# Shaping a nanobody against an anti-anti-sigma factor

The target is an anti-anti-sigma factor from Cellulomonas. Its site is a largely nonpolar surface formed by helices and adjoining loops, bordered by polar and charged residues.

Target sequence: MPPATPSDHRGPAGEVTTRTGTSDGIVVVLTGEVDAGLQPQMDAALDAVVRSGGAGGLVVDAEELTYIDSVGVSFLLRLREHTGGGRLTVLGTPPRVRTLLDLIGVTSRFDLHDRI

Starting nanobody: QVQLQESGGGLVQAGGSLRLSCVASGRGPSLNFMVWFRQAPGKERKFVAAIIADVPIYAESVKGRFTISRDNAKNTVHLQMNSLKPEDTAVYYCHSYDARYQEQYWGKGTQVTVSS

The predicted pose of the binder on its target:
């Protein structure tokens, strides 16, 4: 699915961005529908995580996430590789995403926190 | 609607190999996840392996012995099982999840029996 152009004036399909967390770690922020159309943003976020070397930790903020497909889940699994063998923390996990991870058998790879 | 059919099970001596196949039919572009589970008699169903986009994921008990792969031209997922042990004896089920419609699909299962 191609991304919407700025001239469309319809809302964005989704976003994958990064920001600095409270411990100088990286927070990967997922917004809207995360799928193959966001591959460049996912690549950039992964690159930032790799460059940080895991210093300060890594957390995913899924508070505004509405949909994730297999490409998005594979991105999360790749991020998890940079947690020093631990589980990847996901904040604001939507119920449908928790259900998806349970059904495909990978929930043990994550430390899922529900939305507040 | 997706239908899944497993094949390749059978009886094998410990240390032997089997290759399971799961053929998906009726699959549309919304089918995102392919997973193998197994269930020994009287036990709960357990995760074995998944291929999520192009990322293979394995249960610890099968790492290094089992390899999951996908053949998109034939809509088929394979599970190559090497160095089989009696504890691998189970019915192996192919599972798929469509995240957009939140629908599960299960095959009928294929029996694997590993004799000592």
């Amino acid at each position: 699915m191609p991304p919407a152009t700025p001239s469309d004036h319809r809302g964005p399909a989704g976003e994958v961005t990064t920001r600095t967390g409270t411990s100088d770690g990286i927070v990967v922020v997922l917004t809207g529908e995360v799928d193959a159309g966001l591959q460049p943003q996912m690549d950039a976020a992964l690159d930032a995580v790799v460059r940080s070397g895991g210093a300060g930790g890594l957390v995913v903020d899924a508070e505004e996430l509405t949909y994730i497909d297999s490409v998005g889940v594979s991105f999360l699994l790749r991020l998890r590789e940079h947690t020093g063998g631990g589980r990847l923390t996901v904040l604001g996990t939507p119920p449908r995403v928790r259900t998806l991870l349970d059904l495909i058998g990978v929930t043990s790879r994550f430390d899922l926190h529900d939305r507040i | 609607q997706v239908q899944l059919q497993e094949s390749g099970g059978g009886l094998v001596q410990a240390g032997g190999s089997l290759r399971l196949s799961c053929v998906a039919s009726g699959r549309g572009p919304s089918l995102n996840f392919m997973v193998w589970f197994r269930q020994a008699p009287g036990k709960e169903r357990k995760f074995v392996a998944a291929i999520i986009a192009d990322v293979p994921i394995y249960a610890e008990s099968v790492k290094g012995r089992f390899t999951i792969s996908r053949d998109n031209a034939k809509n088929t997922v394979h599970l190559q099982m090497n160095s089989l042990k009696p504890e691998d004896t189970a019915v192996y089920y192919c599972h798929s999840y469509d995240a957009r419609y939140q629908e599960q699909y299960w095959g009928k299962g294929t029996q694997v029996t590993v004799s000592s």

Every structure and outcome here is a model's prediction, untested by experiment. Residues are numbered sequentially along each chain, not by an antibody scheme. Each variant makes one change to the nanobody and is compared with the reference, the best design so far.

## 1. Tyrosine 97 to glycine

In the binder's CDR3 loop, Tyr97 rests against target Leu100 and Leu103. Will the target be bound less tightly with glycine here?

Prediction: Yes, far less tightly. Gly97 makes no steady contact, and the nanobody shifts. Removing the ring probably takes away a nonpolar support and makes the loop more flexible.

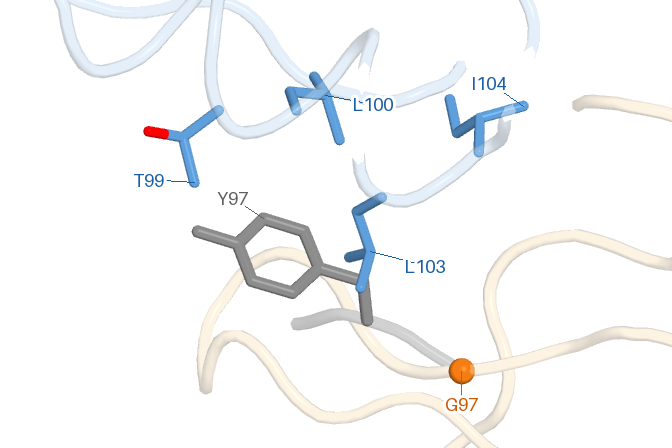
Tyrosine 97 (gray) to glycine (orange), with target Thr99, Leu100, Leu103 and Ile104 in blue. Here and below, any dashes link polar atoms that lie close in one sampled model; the discussion ignores those that don't recur across predictions.

## 2. Histidine 95 to tryptophan

His95 in CDR3 hydrogen-bonds to the backbone of target Leu103. Tryptophan here: good idea or bad idea for binding?

Prediction: Bad idea; modelled binding drops. Trp95 lies against target Leu103 and Ile104, but that packing apparently cannot repay the lost hydrogen bond.

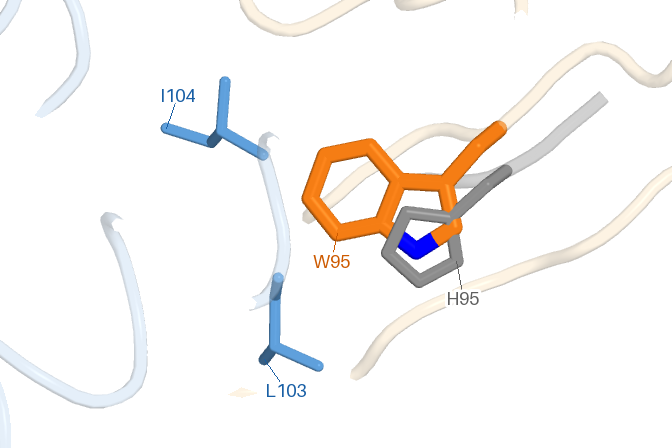
Histidine 95 to tryptophan, beside target Leu103 and Ile104.

## 3. Phenylalanine 33 to alanine

Phe33 in CDR1 touches target Asp69, Ser70, Val73, Leu100 and Ile104. What does alanine do to the interaction?

Prediction: It loosens the interaction greatly. The nanobody cannot be placed reliably, so its new contacts are unknown. A methyl group is probably too small to span the surface that the ring covers.

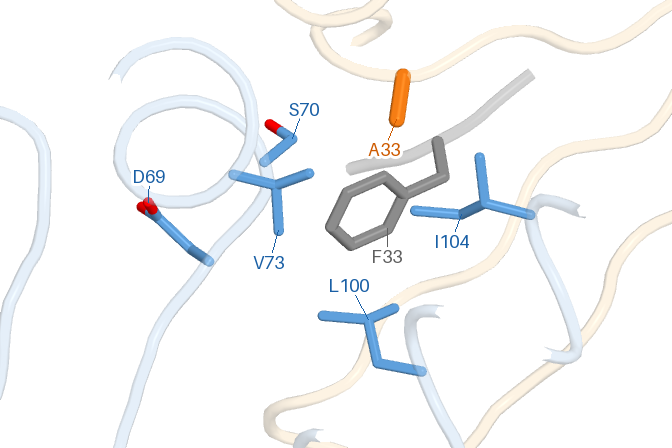
Phenylalanine 33 to alanine, with target Asp69, Ser70, Val73, Leu100 and Ile104.

## 4. Isoleucine 57 to leucine

Ile57 in CDR2 leans on target Leu77. Does leucine give the target a stronger partner than the reference?

Prediction: Yes, a stronger partner, and this variant becomes the reference. Leu57 keeps target Leu77 and also reaches Val106 and Arg109, while binder Val55 gains contact with target Leu77. The two side chains are isomers, so shape is the likely cause.

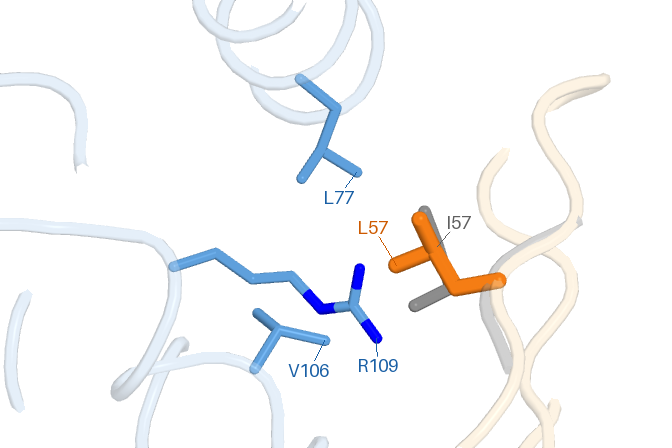
Isoleucine 57 to leucine, among target Leu77, Val106 and Arg109.

## 5. Leucine 57 to tyrosine

Binder Leu57 now sits among target Leu77, Val106 and Arg109. Will the target be held less tightly after a change to tyrosine?

Prediction: Yes, much less tightly. Tyr57 retains only target Leu77, and binder Ile52 and Val55 both lose touch with that residue. The ring seems too bulky to fit without disturbing its neighbours.

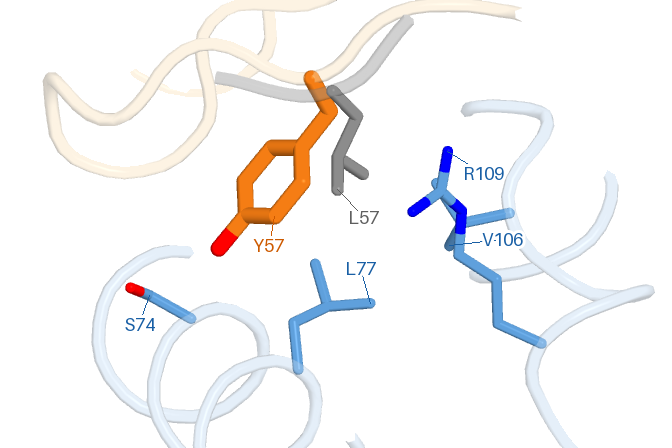
Leucine 57 to tyrosine, near target Ser74, Leu77, Val106 and Arg109.

## 6. Histidine 95 to leucine

Return to binder His95 and its hydrogen bond to the backbone of target Leu103. Is leucine a good idea or a bad one?

Prediction: A bad one; expected affinity falls. Leu95 touches target Leu103, but its side chain cannot hydrogen-bond. Replacements of quite different sizes now share this loss, which suggests that the bond matters.

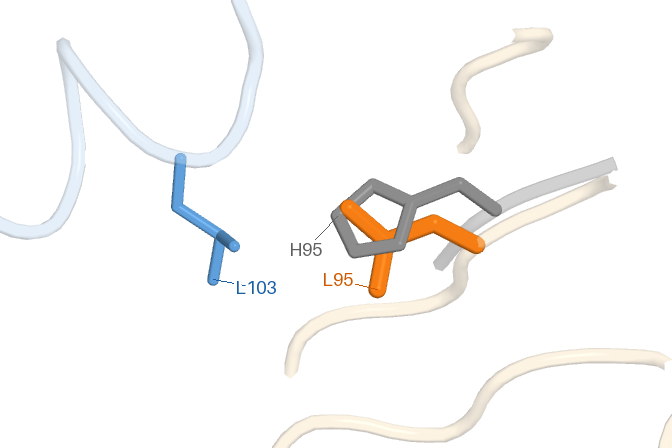
Histidine 95 to leucine, beside target Leu103.

## 7. Phenylalanine 33 to tyrosine

Binder Phe33 spans target Asp69, Ser70, Val73, Leu100 and Ile104. What happens to the interaction when tyrosine adds a hydroxyl?

Prediction: It loosens sharply. Tyr33 gains a hydrogen bond to the backbone of target Ser70 but leaves Asp69, and binder Phe47, Ile52 and Val55 each lose packing. Accommodating the hydroxyl may unsettle the wider interface, costing more than the new bond returns.

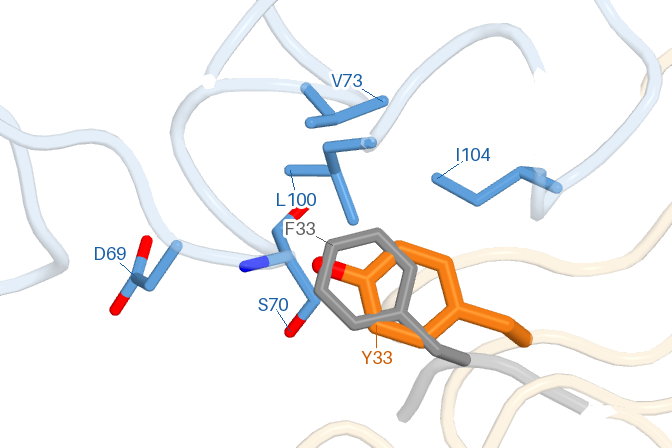
Phenylalanine 33 to tyrosine, with target Asp69, Ser70, Val73, Leu100 and Ile104.

## 8. Phenylalanine 33 to serine

The partners of binder Phe33 include the target's nonpolar Val73, Leu100 and Ile104. Will binding be less tight with serine?

Prediction: Yes, far less tight. Ser33 only grazes target Ile104, and surrounding contacts rearrange. A small polar group probably leaves this greasy surface poorly covered.

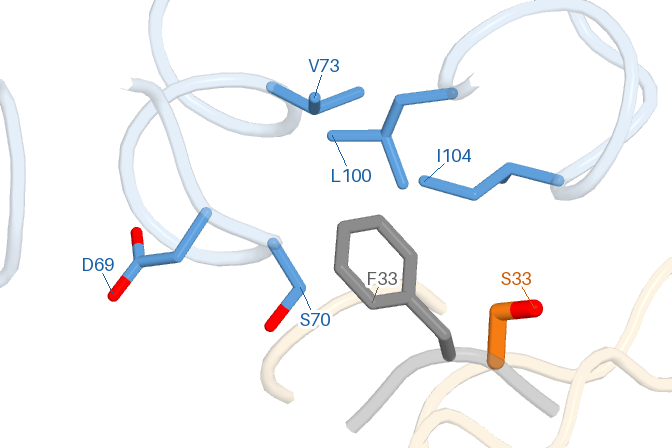
Phenylalanine 33 to serine, with target Asp69, Ser70, Val73, Leu100 and Ile104.

## 9. Asparagine 32 to tyrosine

In the reference, CDR1's Asn32 just brushes target Ser70. Tyrosine in its place: good idea or bad?

Prediction: Neither, really. Computed binding holds steady, and the reference keeps asparagine. Tyr32 makes the same glancing contact, so the ring apparently finds little to grip. The salt bridge from binder Arg100 to target Glu33 disappears without evident net cost.

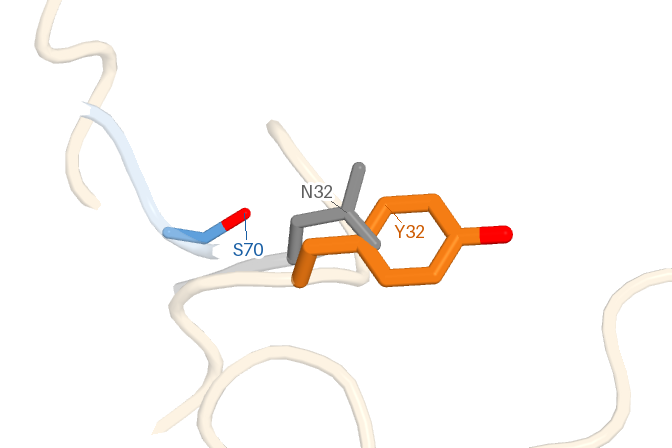
Asparagine 32 to tyrosine, near target Ser70.

## 10. Phenylalanine 33 to methionine

Consider binder Phe33 again, against target Asp69, Ser70, Val73, Leu100 and Ile104. Does methionine make the nanobody a stronger partner?

Prediction: No, an equivalent one, so phenylalanine stays. Met33 holds target Ser70, Leu100 and Ile104, while the binder's framework residues Phe37 and Phe47 gain contacts. Nonpolar bulk that fits seems to matter more than an aromatic ring.

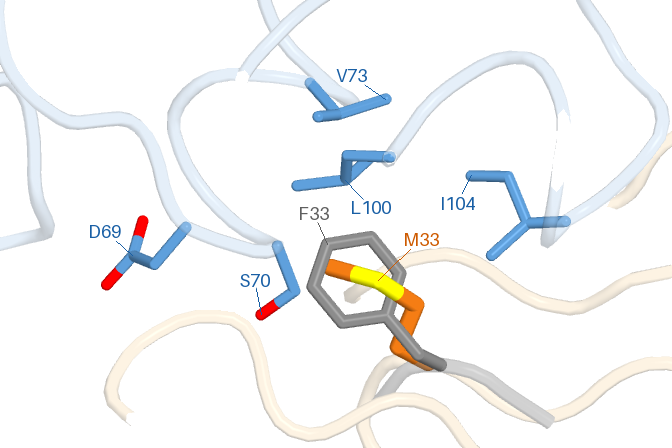
Phenylalanine 33 to methionine, with target Asp69, Ser70, Val73, Leu100 and Ile104.

## 11. Tyrosine 97 to arginine

Binder Tyr97 covers target Leu100 and Leu103. Will arginine leave the target less tightly bound?

Prediction: Yes, much less tightly bound. No dependable arrangement of the complex emerges. Arginine has length, but its charge probably suits these leucines poorly.

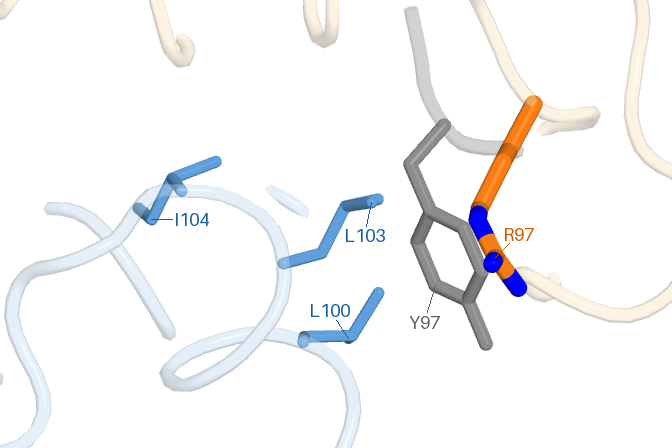
Tyrosine 97 to arginine, near target Leu100, Leu103 and Ile104.

## 12. Tyrosine 58 to asparagine

Tyr58 in CDR2 hydrogen-bonds through its own backbone to target Arg109. Is asparagine a good or a bad idea?

Prediction: Neither; modelled binding is about the same, and tyrosine remains. Asn58 makes the same bond. Because the backbone supplies it, the side chain probably matters little.

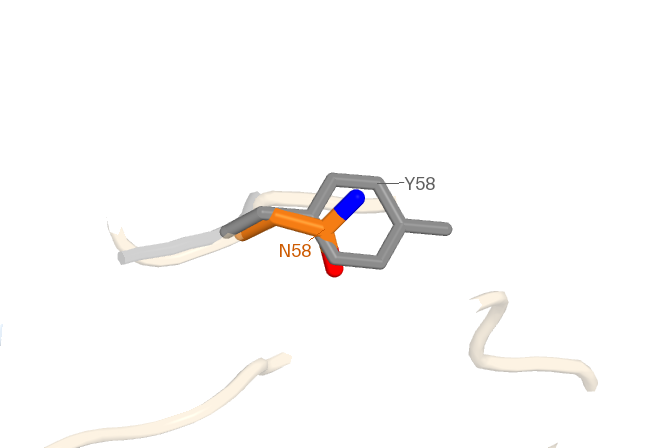
Tyrosine 58 to asparagine, with no target residue close enough to be drawn.

## 13. Leucine 57 to histidine

Binder Leu57 nestles against target Leu77, Val106 and Arg109. How does histidine affect the interaction?

Prediction: It loosens the interaction severely. His57 keeps target Leu77 and hydrogen-bonds to Ser74, but leaves Val106 and Arg109. Binder Phe33 and Val35 also lose contacts. The polar ring may favor a placement that sacrifices nonpolar packing.

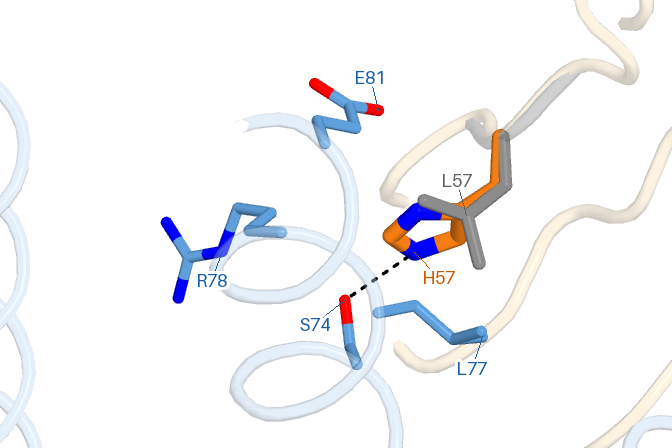
Leucine 57 to histidine, with the old binder laid onto the new pose, near target Ser74, Leu77, Arg78 and Glu81.

## 14. Leucine 57 to valine

Binder Leu57 reaches target Leu77, Val106 and Arg109. Does the shorter valine offer the target a stronger partner?

Prediction: No, a comparable one, and leucine stays. Val57 touches only target Val106, while binder Ile52 gains target Ile104. A compact aliphatic group seems sufficient, though the contacts do not explain why valine matches leucine when isoleucine falls short.

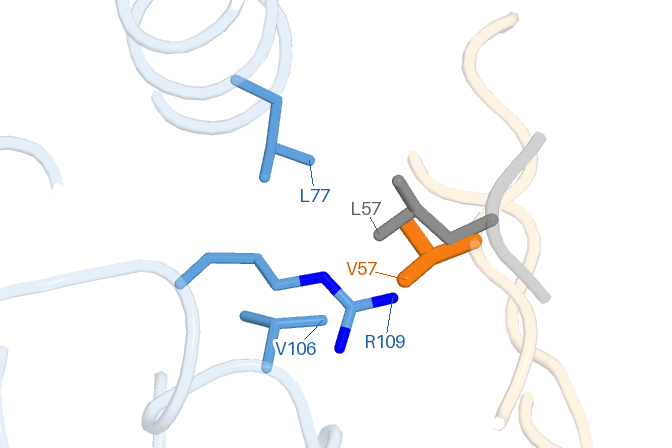
Leucine 57 to valine, among target Leu77, Val106 and Arg109.

## 15. Leucine 57 to arginine

Binder Leu57 has target Leu77, Val106 and Arg109 for neighbours. Will the target be gripped less tightly with arginine here?

Prediction: Yes, far less tightly. The nanobody's placement becomes uncertain. A long, positive side chain is plausibly ill suited to a nonpolar spot beside a target arginine.

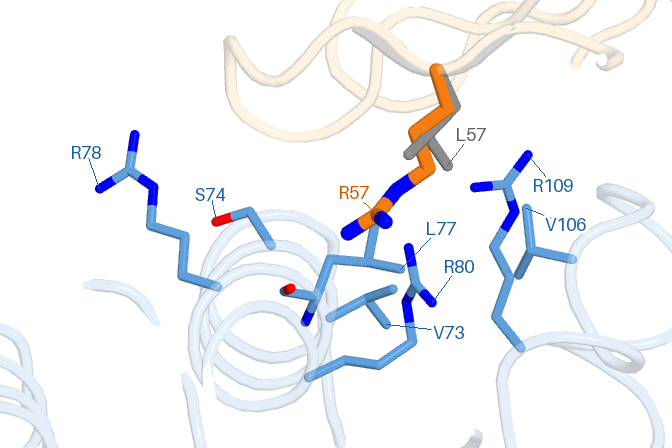
Leucine 57 to arginine, with the variant laid onto the earlier design's pose, near target Leu77, Arg78, Arg80, Val106 and Arg109.

## 16. Valine 55 to tyrosine

Val55 in CDR2 touches target Ser74 and Leu77. Tyrosine here: good idea or bad idea?

Prediction: Good idea; expected affinity rises, and this variant becomes the reference. Tyr55 lies along target Leu77, Arg78 and Glu81 and hydrogen-bonds to that glutamate. A ring tipped with a hydroxyl likely suits this mixed nonpolar and charged stretch of helix.

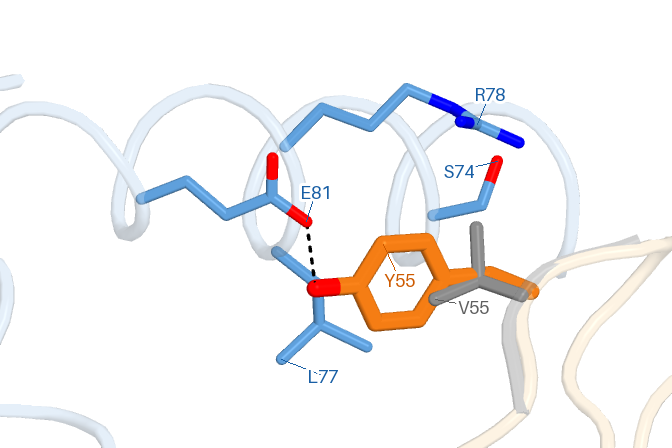
Valine 55 to tyrosine, beside target Ser74, Leu77, Arg78 and Glu81.

## What this target wants

The best design carries two changes, isoleucine 57 to leucine and valine 55 to tyrosine. It is predicted to bind far better than the start, with a confidently modelled interface.

Final nanobody: QVQLQESGGGLVQAGGSLRLSCVASGRGPSLNFMVWFRQAPGKERKFVAAIIADYPLYAESVKGRFTISRDNAKNTVHLQMNSLKPEDTAVYYCHSYDARYQEQYWGKGTQVTVSS

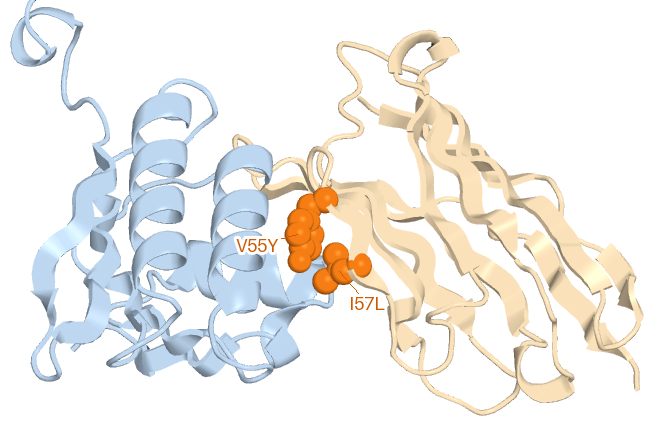
The final complex, with the target pale blue, the binder pale orange and its changed side chains, Tyr55 and Leu57, as orange spheres.

The predictions favor a well-fitted nonpolar core. Binder position 33 wants phenylalanine or methionine against target Leu100 and Ile104. Position 97 does best with tyrosine over target Leu100 and Leu103, and position 57 with leucine or valine beside target Val106.

Around that core, they favor binder His95 bonding to the backbone of target Leu103, and binder Tyr55 reaching target Glu81. The final model also has salt bridges from binder Asp54 to target Arg78 and from binder Arg100 to target Glu33, though no variant isolates their value. Binder positions 32 and 58 each tolerate the one change tried.

The predictions argue against small residues or tyrosine at binder position 33, glycine or arginine at 97, rings or positive charge at 57, and giving up the hydrogen bond at 95. A new hydrogen bond appears worthwhile only when the surrounding packing largely survives.